# Designing a minibinder against a Planctomycetota Holliday junction resolvase

The binder covered a largely hydrophobic surface on a Holliday junction resolvase from Planctomycetota, formed by strands and neighbouring helices and flanked by charged residues. The 66-residue starting design laid its first helix across this surface and paired a short strand with one of the target's.

Target sequence: MDRTIHYESAFEDYLRAKGWPYVAVDEARKAIFAGVSLKSFDFLVYSPSGPNLLVDVKGRKFPDAIVGRQRGSSKVYENWITRDDVAGLREWQKVFGPDFRPVLVFAYWLQGPPERSPFDDVHFFRQKHYAFVGIGLEDYVAASKTRSEKWQTLTVPSAVFAKQVCDIAEFL

Starting design: MSPFLAVLRALAAALLTPLPSALSPETIERLRSAIEDAERDDEEPSERFIELFEEFGIRVYDPDDR

Backbone model:
Amino acid sequence: MDRTIHYESAFEDYLRAKGWPYVAVDEARKAIFAGVSLKSFDFLVYSPSGPNLLVDVKGRKFPDAIVGRQRGSSKVYENWITRDDVAGLREWQKVFGPDFRPVLVFAYWLQGPPERSPFDDVHFFRQKHYAFVGIGLEDYVAASKTRSEKWQTLTVPSAVFAKQVCDIAEFL
Amino acid sequence: MSPFLAVLRALAAALLTPLPSALSPETIERLRSAIEDAERDDEEPSERFIELFEEFGIRVYDPDDR
């Protein structure tokens, strides 16, 4: 079982629980994307009130507050992405047009009990608790800085990121 | 046409636009035919898209569609 697949599956289960219509790309069965150099998106999510969402999901562990306090952890709201993530989602947005908004969804796998987390809407799926937050792609990029030149990654400082993310429902 | 069907049609159209050499002629024709069916408002346009997309590793969820 792919270690990263549980984040996308958890977000899919969350969308179903909310009753939000969606399209999902099965990474294990990428037949239609074979031979395409463009990185695939994870979901399209229907919005009745505004642009539909063009979604890429990033899964991260979210440390227990007790562990974070003890170690002064900077892993809270870990949010790095690659420049390829940005480029791929921008290209898909050009293809889908203005009726689709590119959104990064961070799927946080809570390492401690939900009541010690900062999240109000915690989703239980396959023995794990998750919290989902979103940020517009260009809002992320504008707030970002280079994390690693070698690995071509970006990050947003945790305090800035925490202020800019919102619940998925706020996009719909 | 349901509002969500428009999302499905947009996906099918998007797959035809940026990927001219990545898809077989058969796949292109199947996507094009599904779009034409959706535009005619046939009684099964969502089911047609769902079946086609699932063959290609694309899953569709519409809680309002039967």

All structures were modelled, and every verdict on binding is a prediction drawn from those models, not a measurement. Each mutant was built on and compared with the parent sequence, meaning the best design up to that point. All edits were in the binder.

## 1. Pro18→Ala and Leu52→Val

This mutant ranked far higher and became the parent sequence. In the first helix, Pro18 had only grazed target Val95, whereas alanine packed against both Val95 and Trp92. Binder Leu19 also gained contact with target Phe33. Position 52, in the third helix, had no lasting target contact before or after. Removing proline may have let the helix end settle against the target, though neither edit was tested alone.

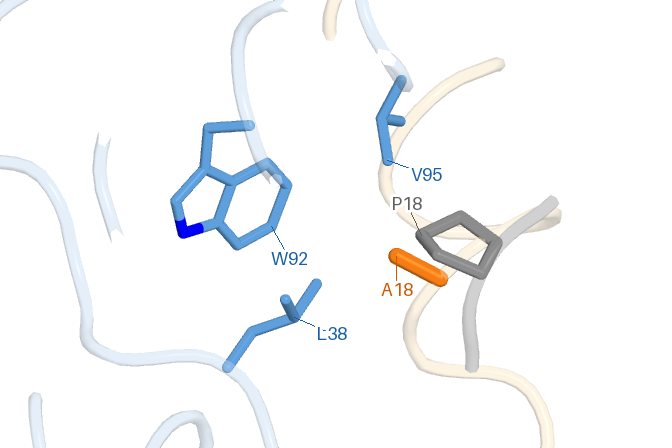
Pro18→Ala near target Leu38, Trp92 and Val95, with the old side chain gray, the new one orange and target residues blue. Throughout, dashed lines are the polar contacts of just the one model drawn; the text goes by what most predictions agree on, which may be fewer bonds.

## 2. Ile58→Val and Pro63→Asp

These edits were computed to be strongly unfavorable. In the binder's strand, Ile58 had brushed target Val23, Ala24, Val25 and Phe33; the shorter valine reached only Val23 and Ala24. In the following loop, Pro63 had rested on target Gly19 and Pro21, while aspartate only skimmed Gly19. Both edits reduced nonpolar contact, a plausible cause of the drop.

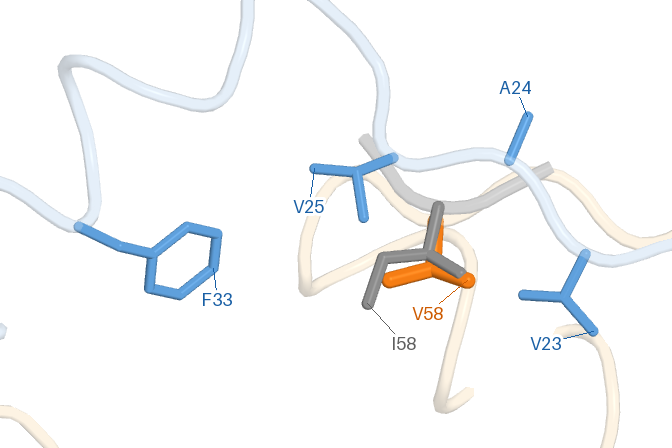
Ile58→Val beside target Val23, Ala24, Val25 and Phe33.

## 3. Ala14→Glu and Tyr61→Ala

The mutant ranked far lower, and no reliable bound arrangement emerged. Binder Ala14 had sat against target Phe96, an awkward place for a charge. Binder Tyr61 had lain across target Arg16, Gly19, Trp20 and Tyr22, with a backbone hydrogen bond to Tyr22. Burying glutamate or removing the ring could each have been responsible.

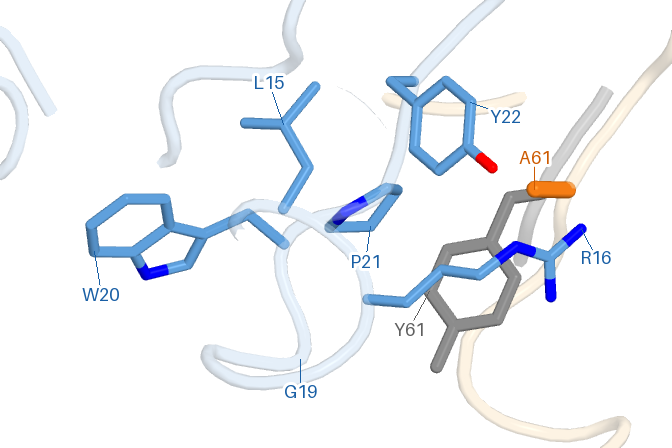
Tyr61→Ala with target Leu15, Arg16, Gly19, Trp20, Pro21 and Tyr22.

## 4. Phe4→Trp and Leu11→Tyr

Together, these first-helix edits ranked lower than the parent sequence. Tryptophan kept Phe4's contacts with target Pro21, Tyr22 and Tyr46 but lost Val23. Tyrosine added target Val23 and Phe41 to Leu11's partners, Leu44 and Phe96. Binder Val7, however, came off target Leu44, suggesting that the extra bulk disturbed the seating of the helix.

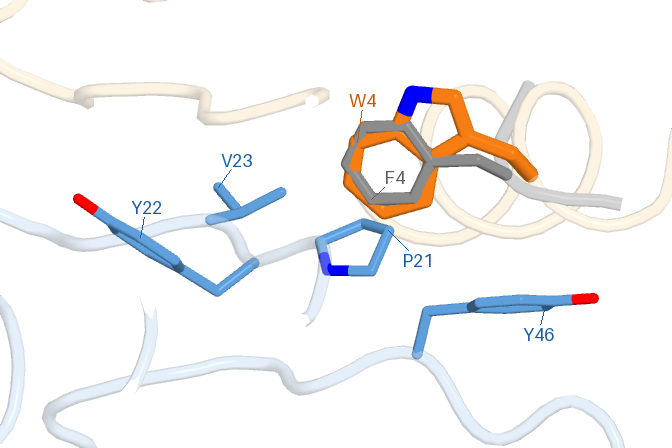
Phe4→Trp among target Pro21, Tyr22, Val23 and Tyr46.

## 5. Leu19→Ile and Glu54→Ala

This pair was computed to be favorable and was carried forward. In the loop after the first helix, isoleucine retained leucine's packing on target Phe33 and Val36 but gave up Trp92. Position 54 stayed clear of the target. The contacts did not explain the gain, which could have come from either edit.

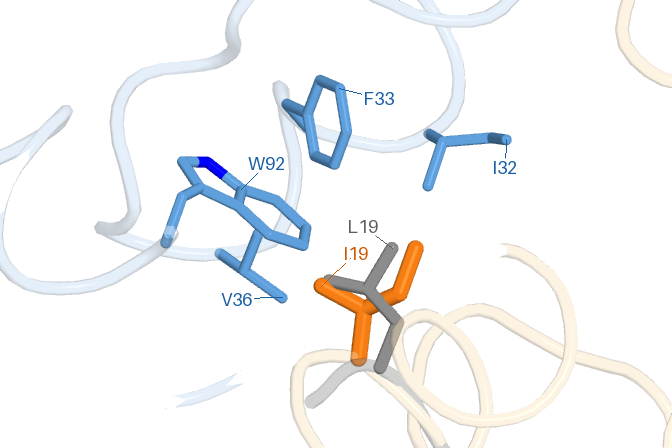
Leu19→Ile near target Ile32, Phe33, Val36 and Trp92.

## 6. Phe4→Tyr

On its own, this edit ranked far lower. Phenylalanine had nestled among target Pro21, Tyr22, Val23 and Tyr46; tyrosine kept only Pro21. Binder Thr17 also left target Val95, although binder Val7 and Leu15 picked up target Asn52 and Phe33, respectively. The added hydroxyl probably made the ring too long or too polar for this site.

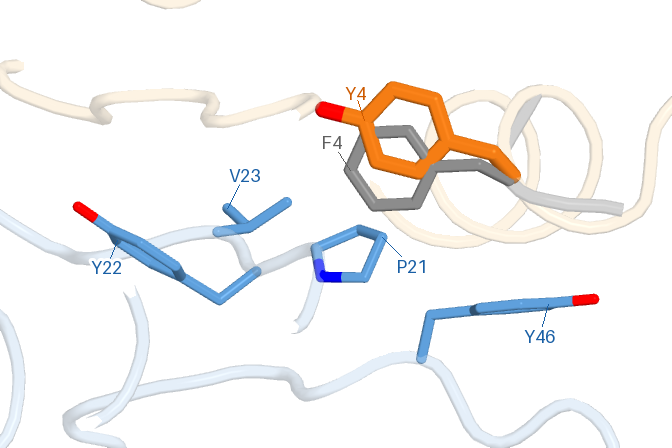
Phe4→Tyr among target Pro21, Tyr22, Val23 and Tyr46.

## 7. Ala18→Val and Arg59→Met

The combination was computed to be unfavorable. In the binder's strand, Arg59 had formed salt bridges with target Glu12 and Asp26. Uncharged methionine lost these, keeping the backbone hydrogen bond to target Ala24. Val18 added target Leu38 to Trp92 and Val95, but binder Thr17 slipped off Val95. Lost charge pairing was a likely cost, though valine may have contributed.

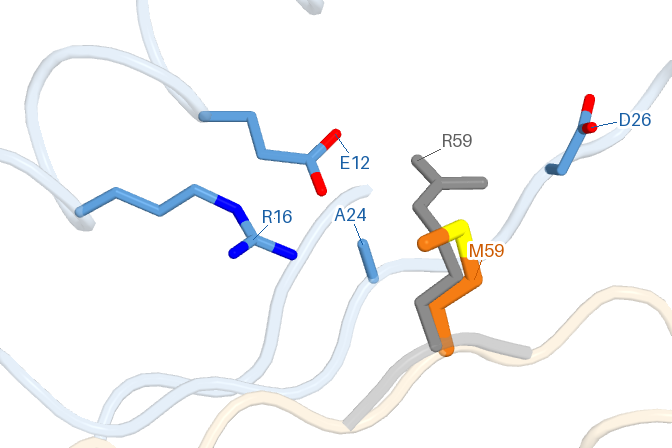
Arg59→Met with target Glu12, Arg16, Ala24 and Asp26.

## 8. Leu11→Asp and Ala18→His

This mutant ranked far lower and could not be placed on the target with confidence. Binder Leu11 had packed against target Leu44 and Phe96, hydrophobic surroundings that would poorly accommodate a carboxylate. Histidine may also have crowded target Trp92 and Val95, where alanine had fitted.

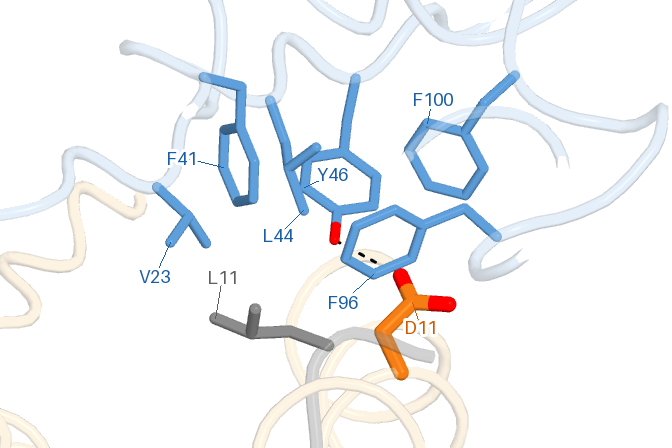
Leu11→Asp amid target Val23, Phe41, Leu44, Tyr46, Phe96 and Phe100.

## 9. Leu11→Val and Tyr61→Leu

The computed effect was strongly unfavorable, with no dependable model of the complex. Valine is shorter than leucine and less suited to a helix, so it may have fallen short of target Leu44 and Phe96. Leucine at binder position 61 lacked the flat ring that had covered target Arg16, Trp20 and Tyr22. Keeping both positions hydrophobic was not enough.

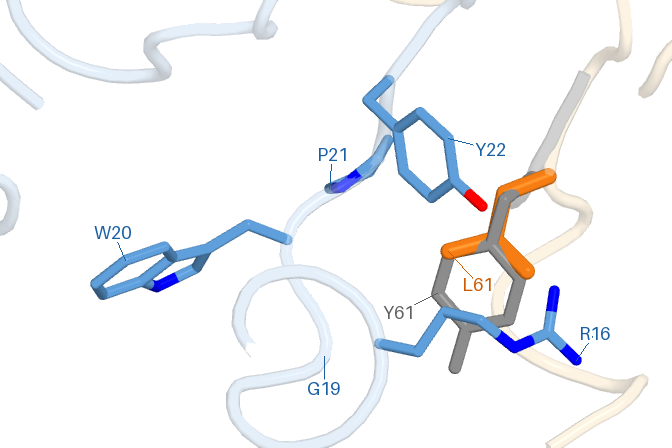
Tyr61→Leu beside target Arg16, Gly19, Trp20, Pro21 and Tyr22.

## 10. Leu8→Ile and Ile19→Val

These conservative edits ranked far lower. Binder position 8 lost its faint contact with target Val23, while Val19 still met target Phe33 and Val36. As in mutant 6, binder Thr17 left target Val95, and binder Val7 and Leu15 gained target Asn52 and Phe33. This hinted at a shifted helix, but the local changes hardly accounted for so large a drop.

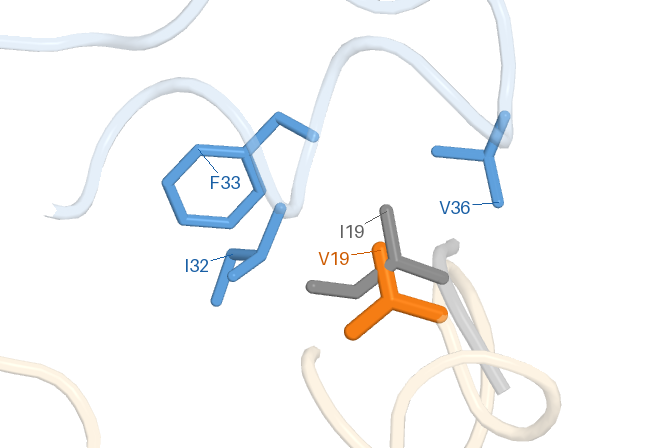
Ile19→Val near target Ile32, Phe33 and Val36.

## 11. Leu8→Trp and Gly57→Arg

The mutant ranked far below the parent sequence, and its binding position was left uncertain. Binder Leu8 had only brushed target Val23, and Gly57, just before the binder's strand, lay lightly against target Ala24 and Asp26. Tryptophan may have been too bulky, or the loop may have needed glycine's backbone freedom.

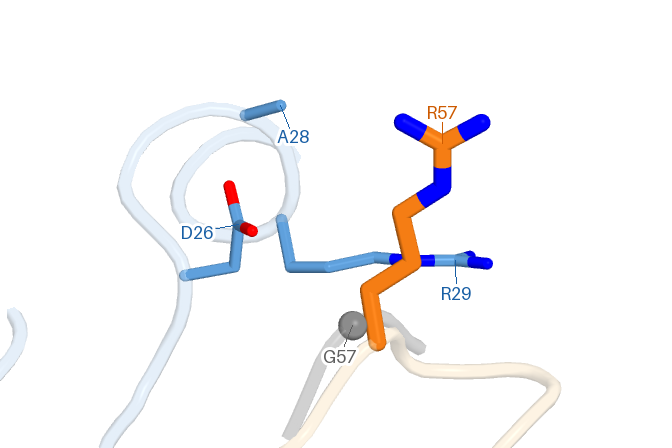
Gly57→Arg beside target Asp26, Ala28 and Arg29.

## 12. Phe56→Leu

This single edit ranked higher and passed into the parent sequence. In the third helix, phenylalanine had made glancing contact with target Arg29 and Ile32; leucine grazed only Arg29. No new contact explained the gain, though the smaller side chain may have fitted more easily at the rim of the interface.

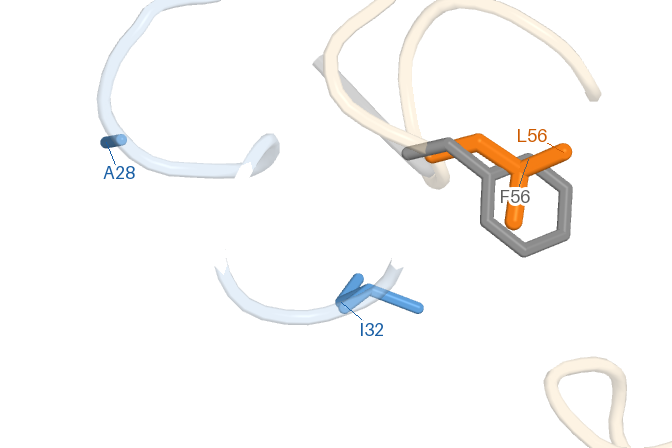
Phe56→Leu near target Ala28 and Ile32.

## 13. Ala6→Arg and Val7→Leu

The ranking was essentially unchanged, so the parent sequence was kept. Leucine extended binder position 7 from target Leu44 and Phe100 to Tyr46 and Asn52 as well. Position 6 did not engage the target with either side chain. The broader contact brought no net predicted benefit.

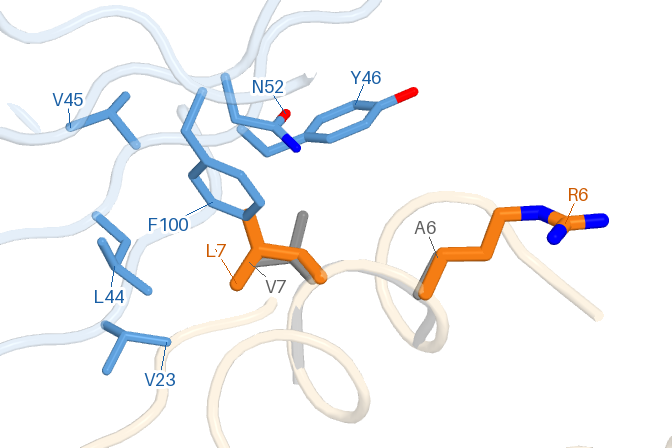
Val7→Leu and Ala6→Arg with target Val23, Leu44, Val45, Tyr46, Asn52 and Phe100.

## 14. Pro3→Tyr and Tyr61→Asp

These edits were computed to be unfavorable. Binder Tyr3 packed on target Tyr46 as proline had, and binder Val7 gained target Asn52. Asp61 kept contact with target Arg16 and Tyr22, preserved the backbone hydrogen bond and formed a salt bridge with Arg16, but lost Trp20. The new charge pair may not have made up for the ring, although Tyr3's share was unknown.

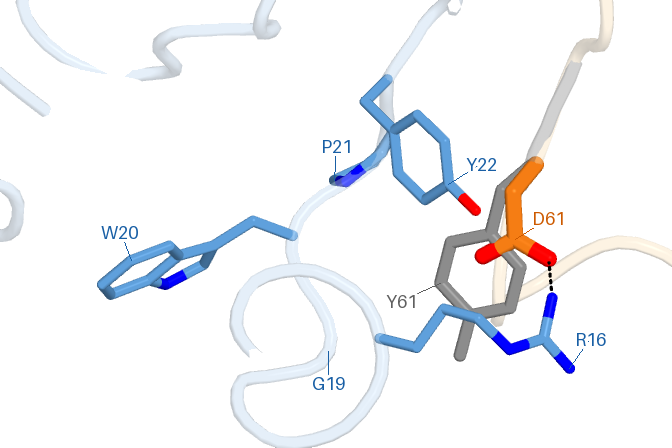
Tyr61→Asp beside target Arg16, Gly19, Trp20, Pro21 and Tyr22.

## 15. Val7→Leu and Glu26→Asp

This mutant ranked about level with the parent sequence and was not adopted. Binder Leu7 again added target Tyr46 and Asn52, while position 26, in the second helix, had no persistent target contact. Together with mutant 13, this suggested that position 7 accepted valine or leucine equally well.

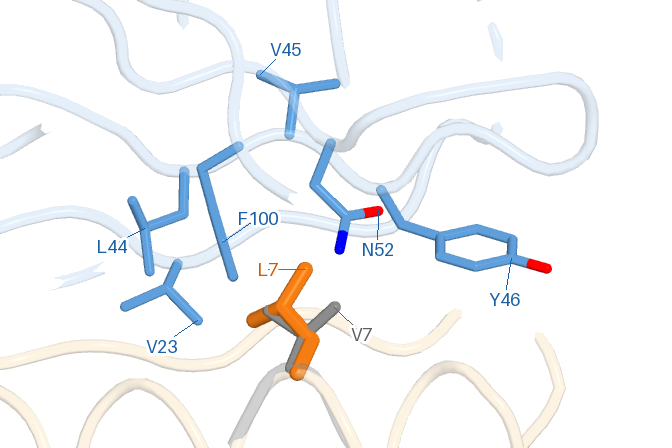
Val7→Leu with target Val23, Leu44, Val45, Tyr46, Asn52 and Phe100.

## 16. Pro20→Gly and Arg66→Gln

The pair was computed to be roughly neutral, and the parent sequence stayed. Neither binder loop position held a contact with the target before or after, consistent with the lack of effect.

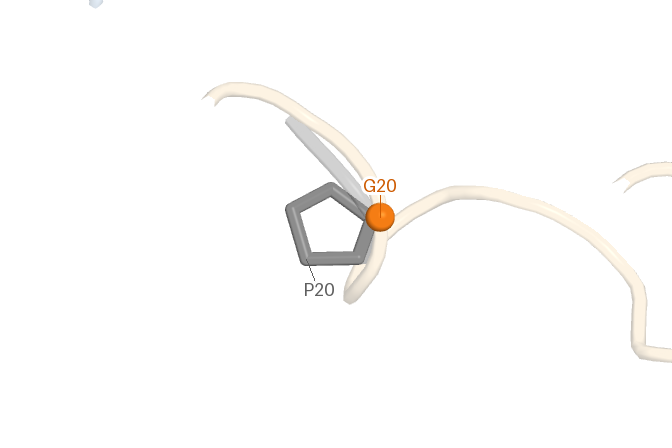
Pro20→Gly, with no target residue close enough to be drawn.

## The resulting design

Mutant 12 was the best overall. It carried Pro18→Ala, Leu19→Ile, Leu52→Val, Glu54→Ala and Phe56→Leu, ranked far higher than the start and had a confidently predicted interface.

Final sequence: MSPFLAVLRALAAALLTAIPSALSPETIERLRSAIEDAERDDEEPSERFIEVFAELGIRVYDPDDR

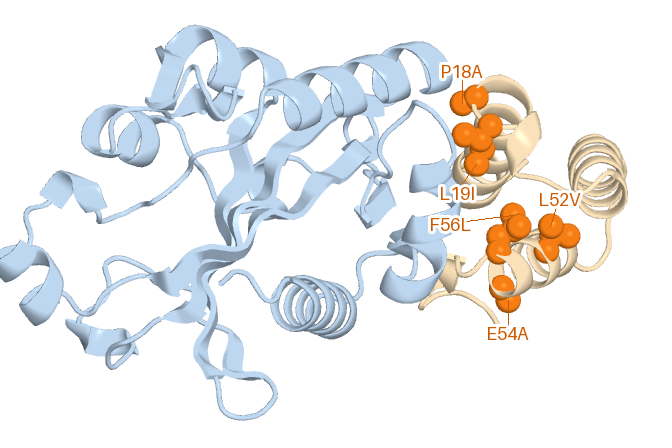
The whole final complex, with the target pale blue, the binder pale orange and side chains differing from the start as orange spheres.

## What the target wants from a binder

The predictions favored a closely fitted hydrophobic face on the binder's first helix: Phe4 against target Pro21, Tyr22 and Tyr46; valine or leucine at position 7 against Leu44 and Phe100; Leu11 against Val23, Leu44 and Phe96; and small Ala14 and Ala18 against Phe96 and the Trp92–Val95 patch. Binder Ile19 extended this face to target Phe33 and Val36, and leucine was preferred over phenylalanine at position 56.

Along the strand, the favored designs made backbone hydrogen bonds to target Tyr22, Ala24 and Asp26. They kept binder Gly57 and Ile58, a positive Arg59 between target Glu12 and Asp26, an aromatic Tyr61 over target Arg16, Trp20 and Tyr22, and Pro63 against target Gly19 and Pro21.

The predictions argued most directly against tyrosine at binder position 4. Paired edits also cautioned against charge or extra bulk in the hydrophobic face, shortening its well-packed side chains, and removing the charge at 59 or the ring at 61. Additional contacts alone did not reliably raise predicted binding.